# Reshaping a minibinder against a NifX family protein

The target is a predicted Fe-Mo cluster-binding protein of the NifX family, from Gammaproteobacteria.

Target sequence: MKIAVTSQNRKTVTGHAGRCRRFWIYTVDGGEVADKTLLELSKEESFHDSDSNAPHPLDGVDVLLTGGMGPGLAQRMARKGTEAQVTSETDPDAAIKHYLDSRAG

Starting binder sequence: SMTYEERLKEQTIKVMDARHYILAILAEFGVNLAEAIEKGNDSGAALRAIVREAERELRAARRKMRRELRELVRVIRSQ

Modelled complex:
């Protein structure tokens, strides 16, 4: 459905999610990417600086892909029902393709 | 009613979260520096501002990490 990829420089996957404020949001329909848009957060809206118990702009995403995250963020995503994965891919499009290929099995 | 094992796990999570926060500050610094150079916004003053912000954030993160490490030692000693 919707997959967020951490990408602070808008070009590569960000290595550590907690302070990231830019995310590529991919809309996936029928296993295909239908849309790719940039979401920019304020500094206060980053995972590190936001209240983990409050509504968050990324609450509507089904999957989060990032180059790294701490166990606290992983637990936060699990509580919100968001699948969170660490990827070794540095290209956001490649990270999405790799995730979709692994899901299709 | 928390056991030693539960306290240790909980405190280890806090230490690991503090570690990842430091790594996130370093990653953000690299992005900001590279963007400044790429966009030609790379005067000495502009670059020093980027460095000063990273240094300020690292000092705060180091204080938090030191607190979490001290608490981890306290938990270990409580067994």
């Amino acid at each position: 459905m919707k997959i967020a990829v951490t990408s602070q420089n808008r070009k590569t996957v960000t290595g550590h999610a907690g302070r990231c404020r830019r995310f590529w949001i991919y809309t996936v329909d029928g296993g295909e990417v239908a849309d790719k848009t940039l979401l920019e957060l304020s500094k206060e809206e980053s995972f590190h600086d936001s209240d983990s118990n409050a509504p968050h702009p990324l609450d509507g995403v089904d999957v989060l892909l990032t180059g790294g995250m701490g166990p606290g963020l992983a637990q936060r995503m699990a509580r919100k029902g968001t699948e969170a994965q660490v990827t070794s891919e540095t290209d956001p499009d490649a990270a999405i393709k790799h995730y979709l290929d692994s899901r299709a099995g | 009613s928390m056991t030693y094992e539960e306290r240790l796990k909980e405190q280890t999570i806090k230490v690991m979260d503090a570690r990842h926060y430091i790594l996130a500050i370093l990653a953000e610094f690299g992005v900001n520096l590279a963007e400044a150079i790429e966009k030609g916004n790379d005067s000495g003053a502009a670059l020093r501002a980027i460095v000063r912000e990273a240094e300020r954030e690292l000092r705060a993160a180091r204080r938090k990490m030191r607190r979490e490490l001290r608490e981890l030692v306290r938990v270990i000693r409580s067994q």

All structures and effects described here are computed, and none has been confirmed by experiment.

## 1. Glu38Gln

The starting binder is our first template, the design against which a variant is compared. Its Glu38, on the first helix, forms a salt bridge with the target's Lys11. Can a neutral amide take over?

Predicted affinity falls, and the template stays. The binder can no longer be placed reliably on the target. Glutamine keeps the shape of glutamate, so the missing charge is the likely cause.

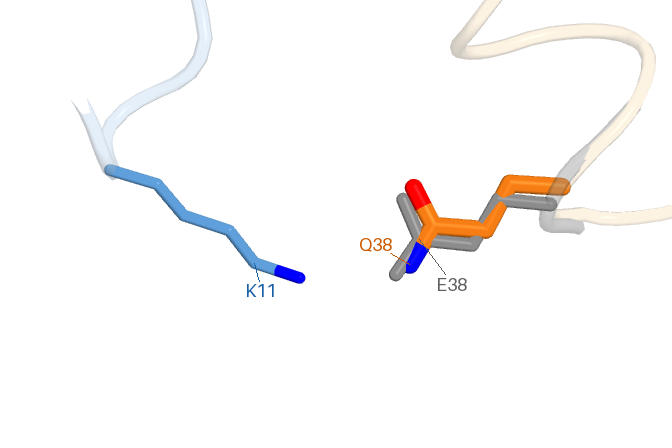
Glu38Gln beside target Lys11, with the old side chain gray, the new one orange and target residues blue. These views use one predicted model apiece and draw its polar contacts as dashes; the text follows the consensus of the predictions, so the two can differ.

## 2. Asp17Glu

The binder's Asp17 rests against target Pro71 and hydrogen bonds to the backbone of Gly72. What happens when this acid grows by one carbon?

The variant ranks worse and is dropped, its position on the target now uncertain. A backbone partner has little freedom to move, so the longer side chain may overshoot it.

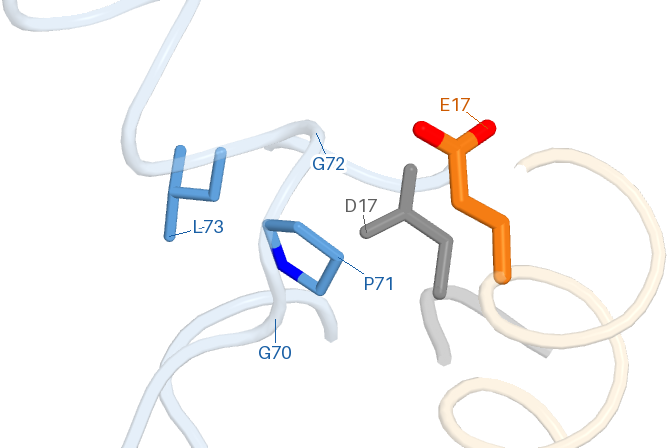
Asp17Glu with target Gly70, Pro71, Gly72 and Leu73.

## 3. His20Ser

One turn along, the binder's His20 lies against target Met69 and Gly70. How does a small hydroxyl compare with the ring?

Predicted affinity is essentially unchanged, so the template keeps histidine. Serine hydrogen bonds to the Gly70 backbone, which may offset the lost packing.

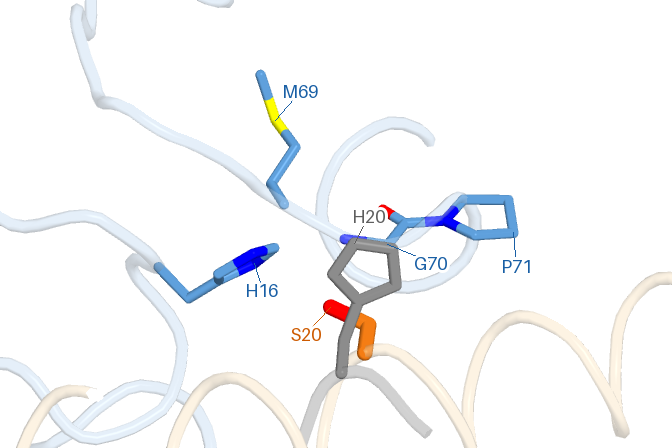
His20Ser with target His16, Met69, Gly70 and Pro71.

## 4. Tyr21Trp

The binder's Tyr21 both touches and hydrogen bonds to target Arg19 and His48. What would a larger aromatic do here?

It is expected to hurt, and tyrosine stays. No dependable binding arrangement emerges. Tryptophan is bulkier and lacks the hydroxyl, so it may fit poorly between these polar partners.

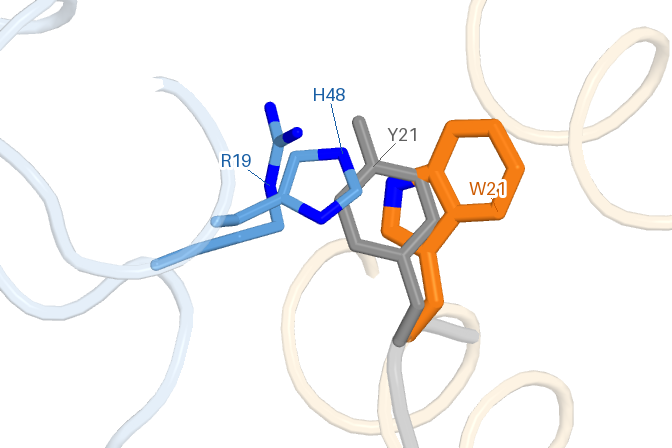
Tyr21Trp with target Arg19 and His48.

## 5. Ala27Glu

Ala27, on the binder's first helix, makes no lasting contact with the target. What comes of putting a long acid there?

Predicted affinity rises sharply, and this variant becomes the template. Glu27 settles against target Thr14 and Gly15, hydrogen bonding to the backbone of Gly15 and His16 and also to the His16 side chain. Its carboxylate apparently reaches a loop whose hydrogen bond donors were beyond alanine's grasp.

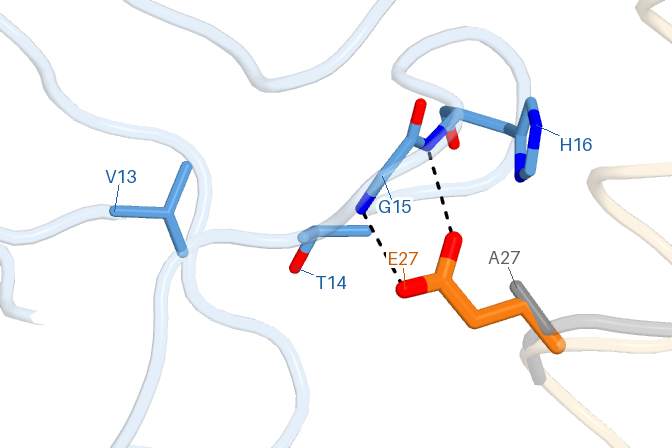
Ala27Glu with target Val13, Thr14, Gly15 and His16.

## 6. Lys9Gln + Asn32Asp + Glu57Asp

The binder's Lys9 and Asn32 have no regular target partners, while Glu57, on the second helix, forms salt bridges with target Arg19 and Lys43. How do these three replacements fare together?

The variant is predicted to bind more tightly, and all three enter the template. Gln9 stays out of contact, Asp32 grazes target Arg21, and Asp57 keeps both bridges. Elsewhere, binder Glu28 gains a bridge to Arg21, while Tyr21 loses its hydrogen bond to His48. A more negative binder may suit this basic surface, but no single replacement can be credited.

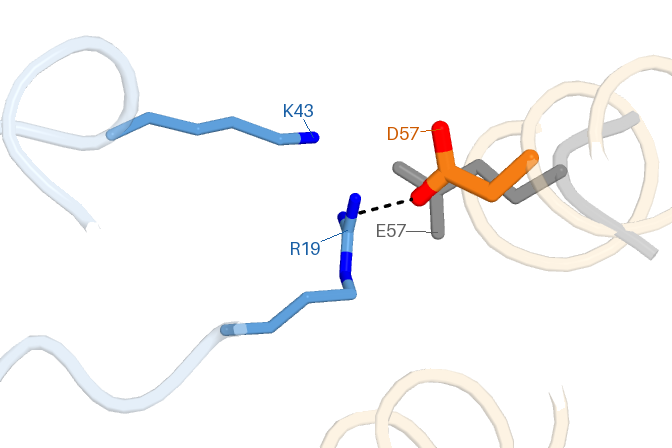
Glu57Asp with target Arg19 and Lys43.

## 7. Leu23Phe + Ala24Gly + Glu53Leu

In the template, Leu23 touches target His16, Ala24 touches His16 and Arg19, and Glu53 pairs with Lys43. What follows from adding a ring, removing a methyl and making the acid hydrophobic?

The variant ranks worse and is set aside. Phe23 still meets His16, but Gly24 only brushes its neighbors and Leu53 loses touch with the target. The missing salt bridge, thinner packing and glycine's tendency to loosen helices could each contribute.

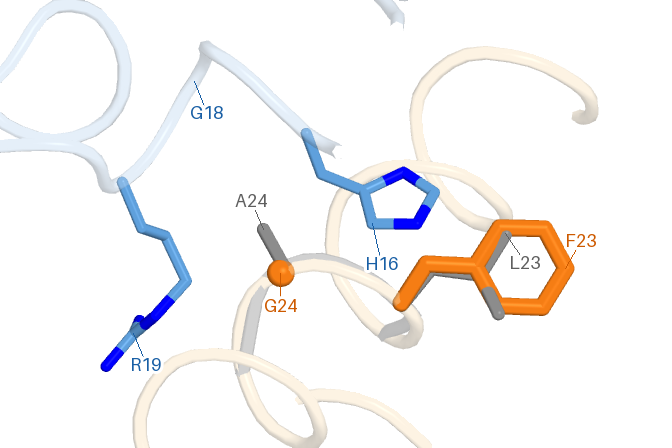
Ala24Gly and Leu23Phe with target His16, Gly18 and Arg19.

## 8. Asp57His

The binder's Asp57 bridges target Arg19 and Lys43. Can histidine serve the same two partners?

The replacement is expected to reduce affinity, so aspartate remains. His57 leans on Arg19 and hydrogen bonds to it, but both salt bridges disappear. A mostly neutral ring seems a poor substitute for an acid between two positive charges.

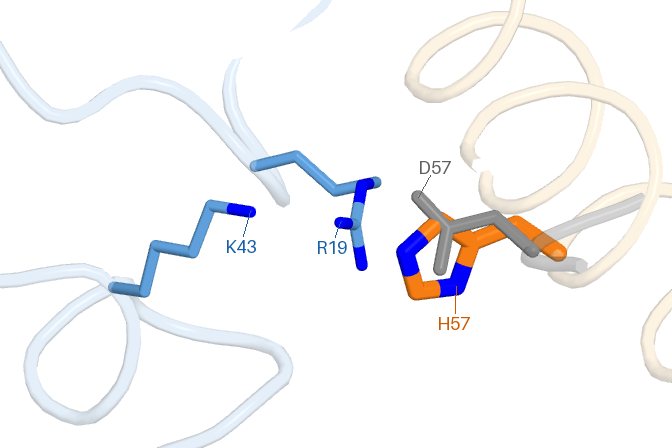
Asp57His with target Arg19 and Lys43.

## 9. Asp17Ser + Lys39Ile + Asp57Tyr

Binder Asp17 engages target Pro71 and Gly72, Lys39 sits near the like-charged Arg10, and Asp57 pairs with Arg19 and Lys43. What is the net effect of removing all three charges?

Predicted affinity falls steeply, and the template stands. The modelled complex is too uncertain to read contacts from. Any relief of repulsion near Arg10 is presumably outweighed by losing two well-placed acids.

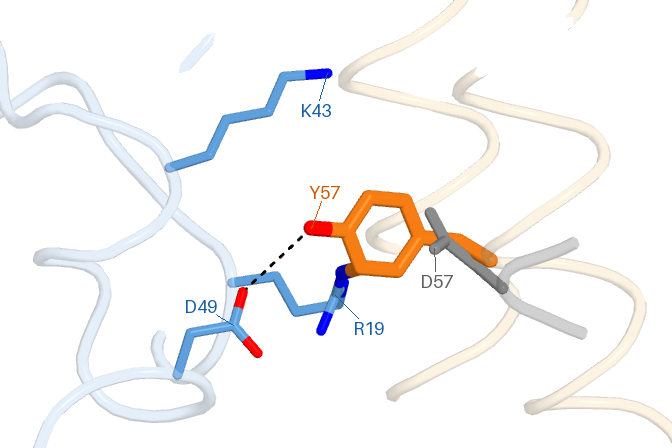
Asp57Tyr with target Arg19, Lys43 and Asp49.

## 10. Ile13Glu + Leu23Ile + Glu28Asp

The binder's Ile13 lies on target Pro71, Leu23 meets His16, and Glu28 bridges Arg19 and Arg21. How does the interface respond to one new charge and two conservative replacements?

The variant ranks far worse and is discarded, with no trustworthy placement on the target. A charge against proline's nonpolar ring, altered branching and a shorter acid are all possible causes.

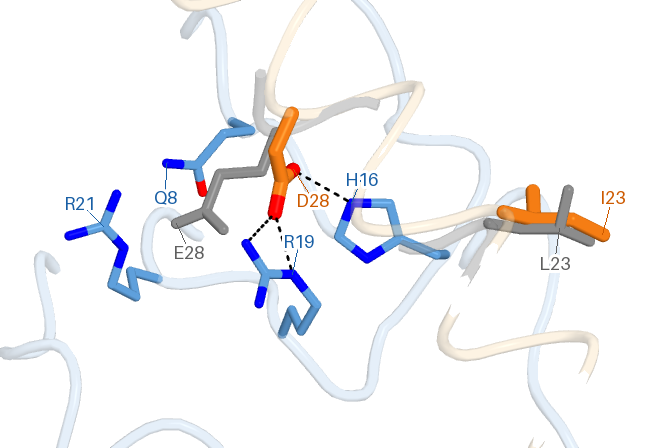
Glu28Asp and Leu23Ile with target Gln8, His16, Arg19 and Arg21.

## 11. Glu27Met

Binder Glu27 lies along target Thr14 and Gly15 and hydrogen bonds to the Gly15 and His16 backbone. Would a nonpolar side chain of similar length do?

This variant is predicted to bind more weakly, so glutamate stays. Met27 retains only the Thr14 contact. Binder Glu28 picks up a bridge to target Lys43, while Ile25 loses contact with Arg19. The hydrogen bonds at position 27 seem to supply something that filling space does not.

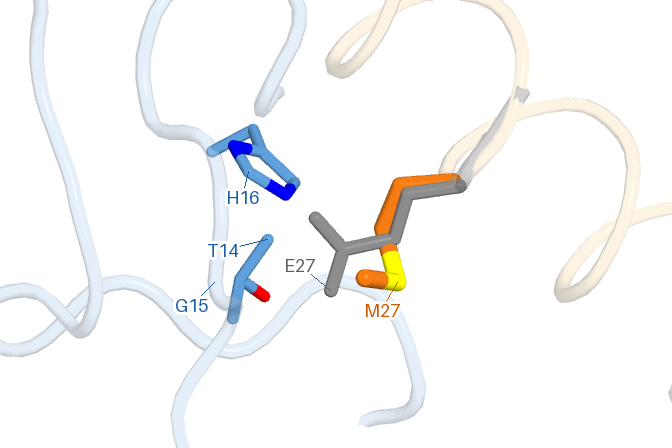
Glu27Met with target Thr14, Gly15 and His16.

## 12. Glu27Gln

What if binder Glu27, with its hold on target Thr14, Gly15 and His16, becomes an amide of nearly identical shape?

Predicted affinity falls a long way, and the template is retained. Gln27 also touches only Thr14. The loop's backbone NH groups probably favor a charged acceptor, though the contacts do not explain why glutamine costs more than methionine.

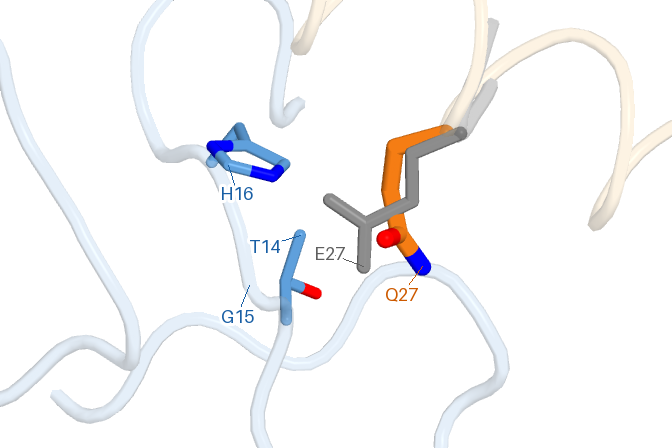
Glu27Gln with target Thr14, Gly15 and His16.

## 13. Glu35Val

Toward the end of the first helix, binder Glu35 forms salt bridges with target Arg10 and Arg22. How does valine fare in its place?

It is expected to hurt greatly and is not kept. Val35 makes no sustained target contact. Short and nonpolar, it leaves both arginines without their partner, which likely explains the large loss.

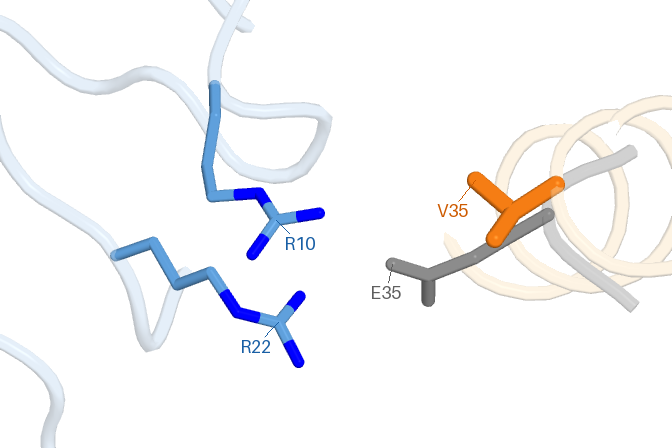
Glu35Val with target Arg10 and Arg22.

## 14. Glu28Asp

The binder's Glu28 spans target Arg19 and Arg21. What does shortening it do when nothing else is replaced?

The variant ranks worse, leaving the template as it was. Asp28 touches and bridges Arg19 but lets go of Arg21, while binder His20 gains a hydrogen bond to the target's Met69 backbone. Serving both arginines appears to take glutamate's length.

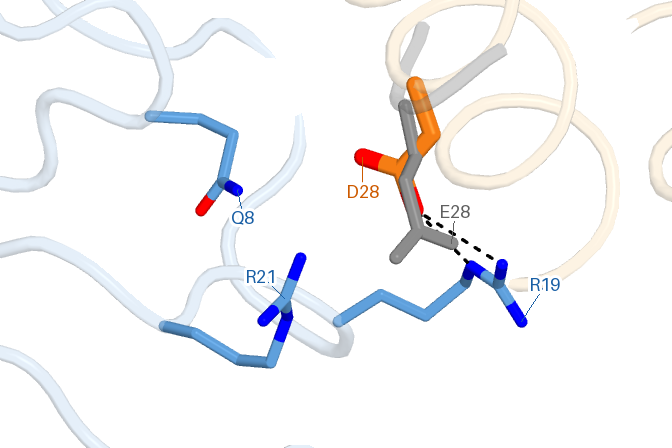
Glu28Asp with target Gln8, Arg19 and Arg21.

## 15. Tyr21Asn

In the current template, Tyr21 touches target Arg19 and His48 but hydrogen bonds only to Arg19. How does a small amide compare?

Asparagine is expected to enhance affinity, and it joins the template. Asn21 hydrogen bonds to both residues and stays against His48, giving up the packing with Arg19. Taken with the tryptophan variant, this suggests that well-placed polar groups matter more here than aromatic bulk.

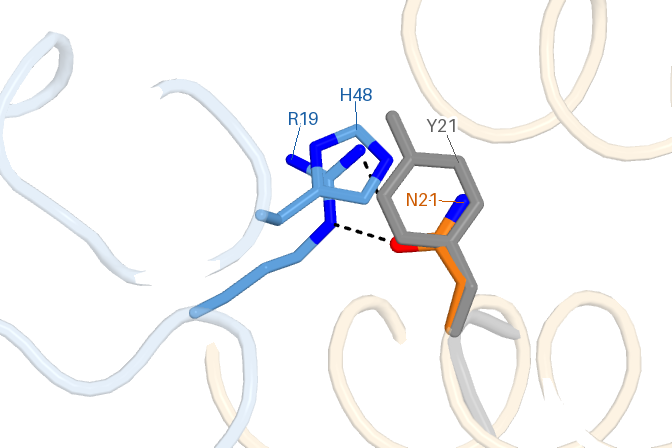
Tyr21Asn with target Arg19 and His48.

## 16. Glu71Arg

Glu71, on the binder's second helix, has no persistent target contact. Does reversing its charge matter?

The variant ranks about level with the template and is not adopted. Arg71 likewise stays clear of the target, which probably explains the indifference. A salt bridge appears between binder Asp32 and target Arg21, without an evident benefit.

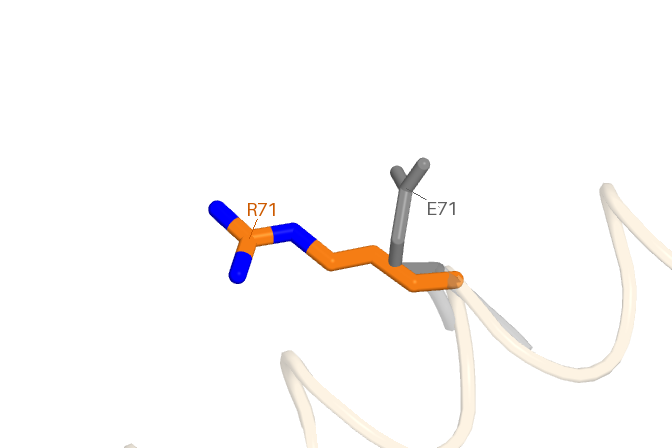
Glu71Arg, with no target residue close enough to be drawn.

## 17. His20Arg + Ala24Trp + Glu35Ala

Binder His20 contacts target Met69 and Gly70, Ala24 sits against Arg19, and Glu35 pairs with Arg10 and Arg22. What happens when the first two grow and the third shrinks?

The variant is predicted to bind far more weakly and is dropped. Its docking becomes unreliable. Losing Glu35 was already costly with valine, but tryptophan crowding the interface or arginine facing a basic surface could also contribute.

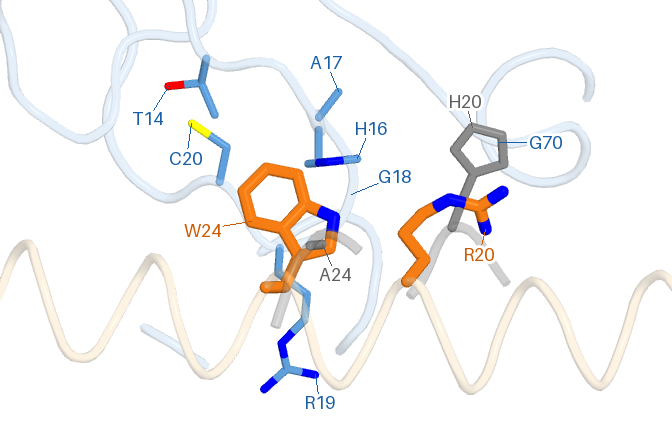
Ala24Trp and His20Arg with target residues including His16, Arg19 and Gly70.

## 18. Asn21Thr + Leu23Ile + Glu35Ala

The binder's Asn21 hydrogen bonds to target Arg19 and His48, Leu23 touches His16, and Glu35 bridges Arg10 and Arg22. How do two beta-branched residues and an alanine perform?

Predicted affinity falls heavily, so the template holds. The model finds no convincing way to seat the binder. Removal of the acid at position 35 is again a suspect, although the other two replacements cannot be cleared.

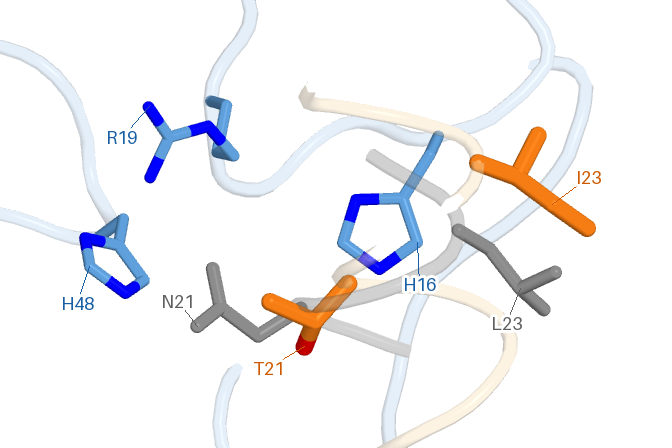
Asn21Thr and Leu23Ile with target His16, Arg19 and His48.

## 19. Glu27Gln + Glu28Gln + Glu38Ile

Binder Glu27 holds the target loop from Thr14 to His16, Glu28 bridges Arg19 and Arg21, and Glu38 pairs with Lys11. Can two amides and a hydrophobic residue stand in for them?

The variant ranks much worse and is not carried forward. Gln27 touches Gly15, Gln28 touches Gln8, and both hydrogen bond to His16, while Ile38 finds no partner. Binder His20 and Ala24 gain contacts with target Gly68 and His16, respectively, as Asn21 stops resting on His48 and Leu23 leaves His16. The rearrangement apparently cannot repay the lost salt bridges and backbone hydrogen bonds.

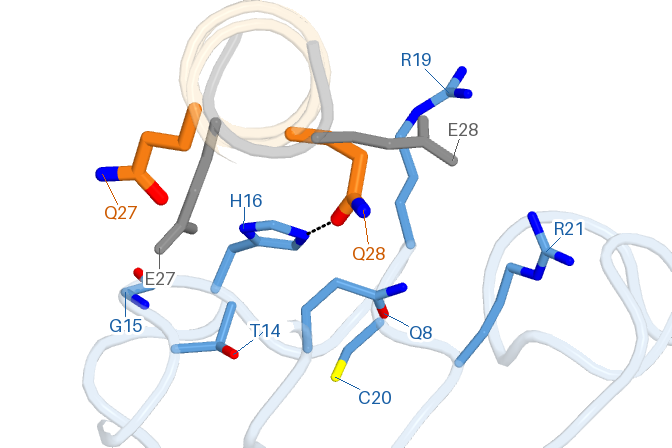
Glu27Gln and Glu28Gln with target residues including Gln8, Gly15, His16, Arg19 and Arg21.

## What the predictions favor

The best design is variant 15, which carries Lys9Gln + Tyr21Asn + Ala27Glu + Asn32Asp + Glu57Asp. It ranks far better than the starting binder, and its interface is predicted with confidence.

Final binder sequence: SMTYEERLQEQTIKVMDARHNILAILEEFGVDLAEAIEKGNDSGAALRAIVREAERDLRAARRKMRRELRELVRVIRSQ

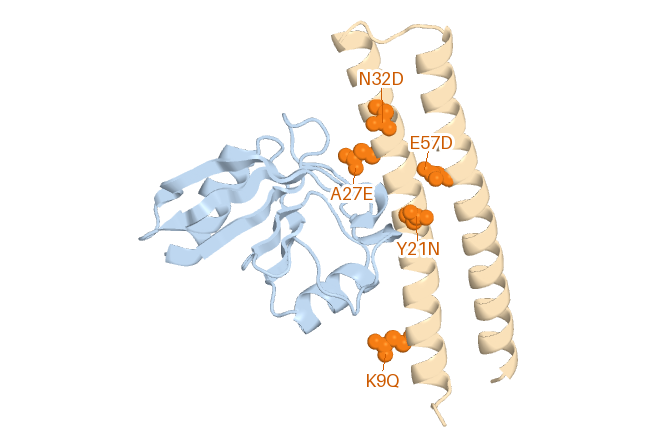
The final complex, with the target pale blue, the binder pale orange and side chains that differ from the start as orange spheres.

Above all, the predictions favor acids of suitable length. Binder position 27 prefers glutamate, which hydrogen bonds to the target backbone at Gly15 and His16. Glutamates also suit position 35, facing Arg10 and Arg22, position 28, facing Arg19 and Arg21, and position 38, facing Lys11. Aspartate suits position 17, by the Gly72 backbone. On the second helix, an acid at 57 serves Arg19 and Lys43, with Glu53 also meeting Lys43.

Binder position 21 favors a compact asparagine between target Arg19 and His48, while position 20 accepts histidine or serine. Nonpolar contacts complete the modelled interface: binder Ile13 and Met16 on Pro71, Leu23 on His16, Ala24 and Ile25 on Arg19, and Val31 by Gln8 and Asn9. None of these was varied alone, so their preferences are less certain.

The predictions argue against neutralizing the interface acids, even with similarly shaped amides, and against lengthening Asp17, shortening Glu28 or placing tryptophan at position 21.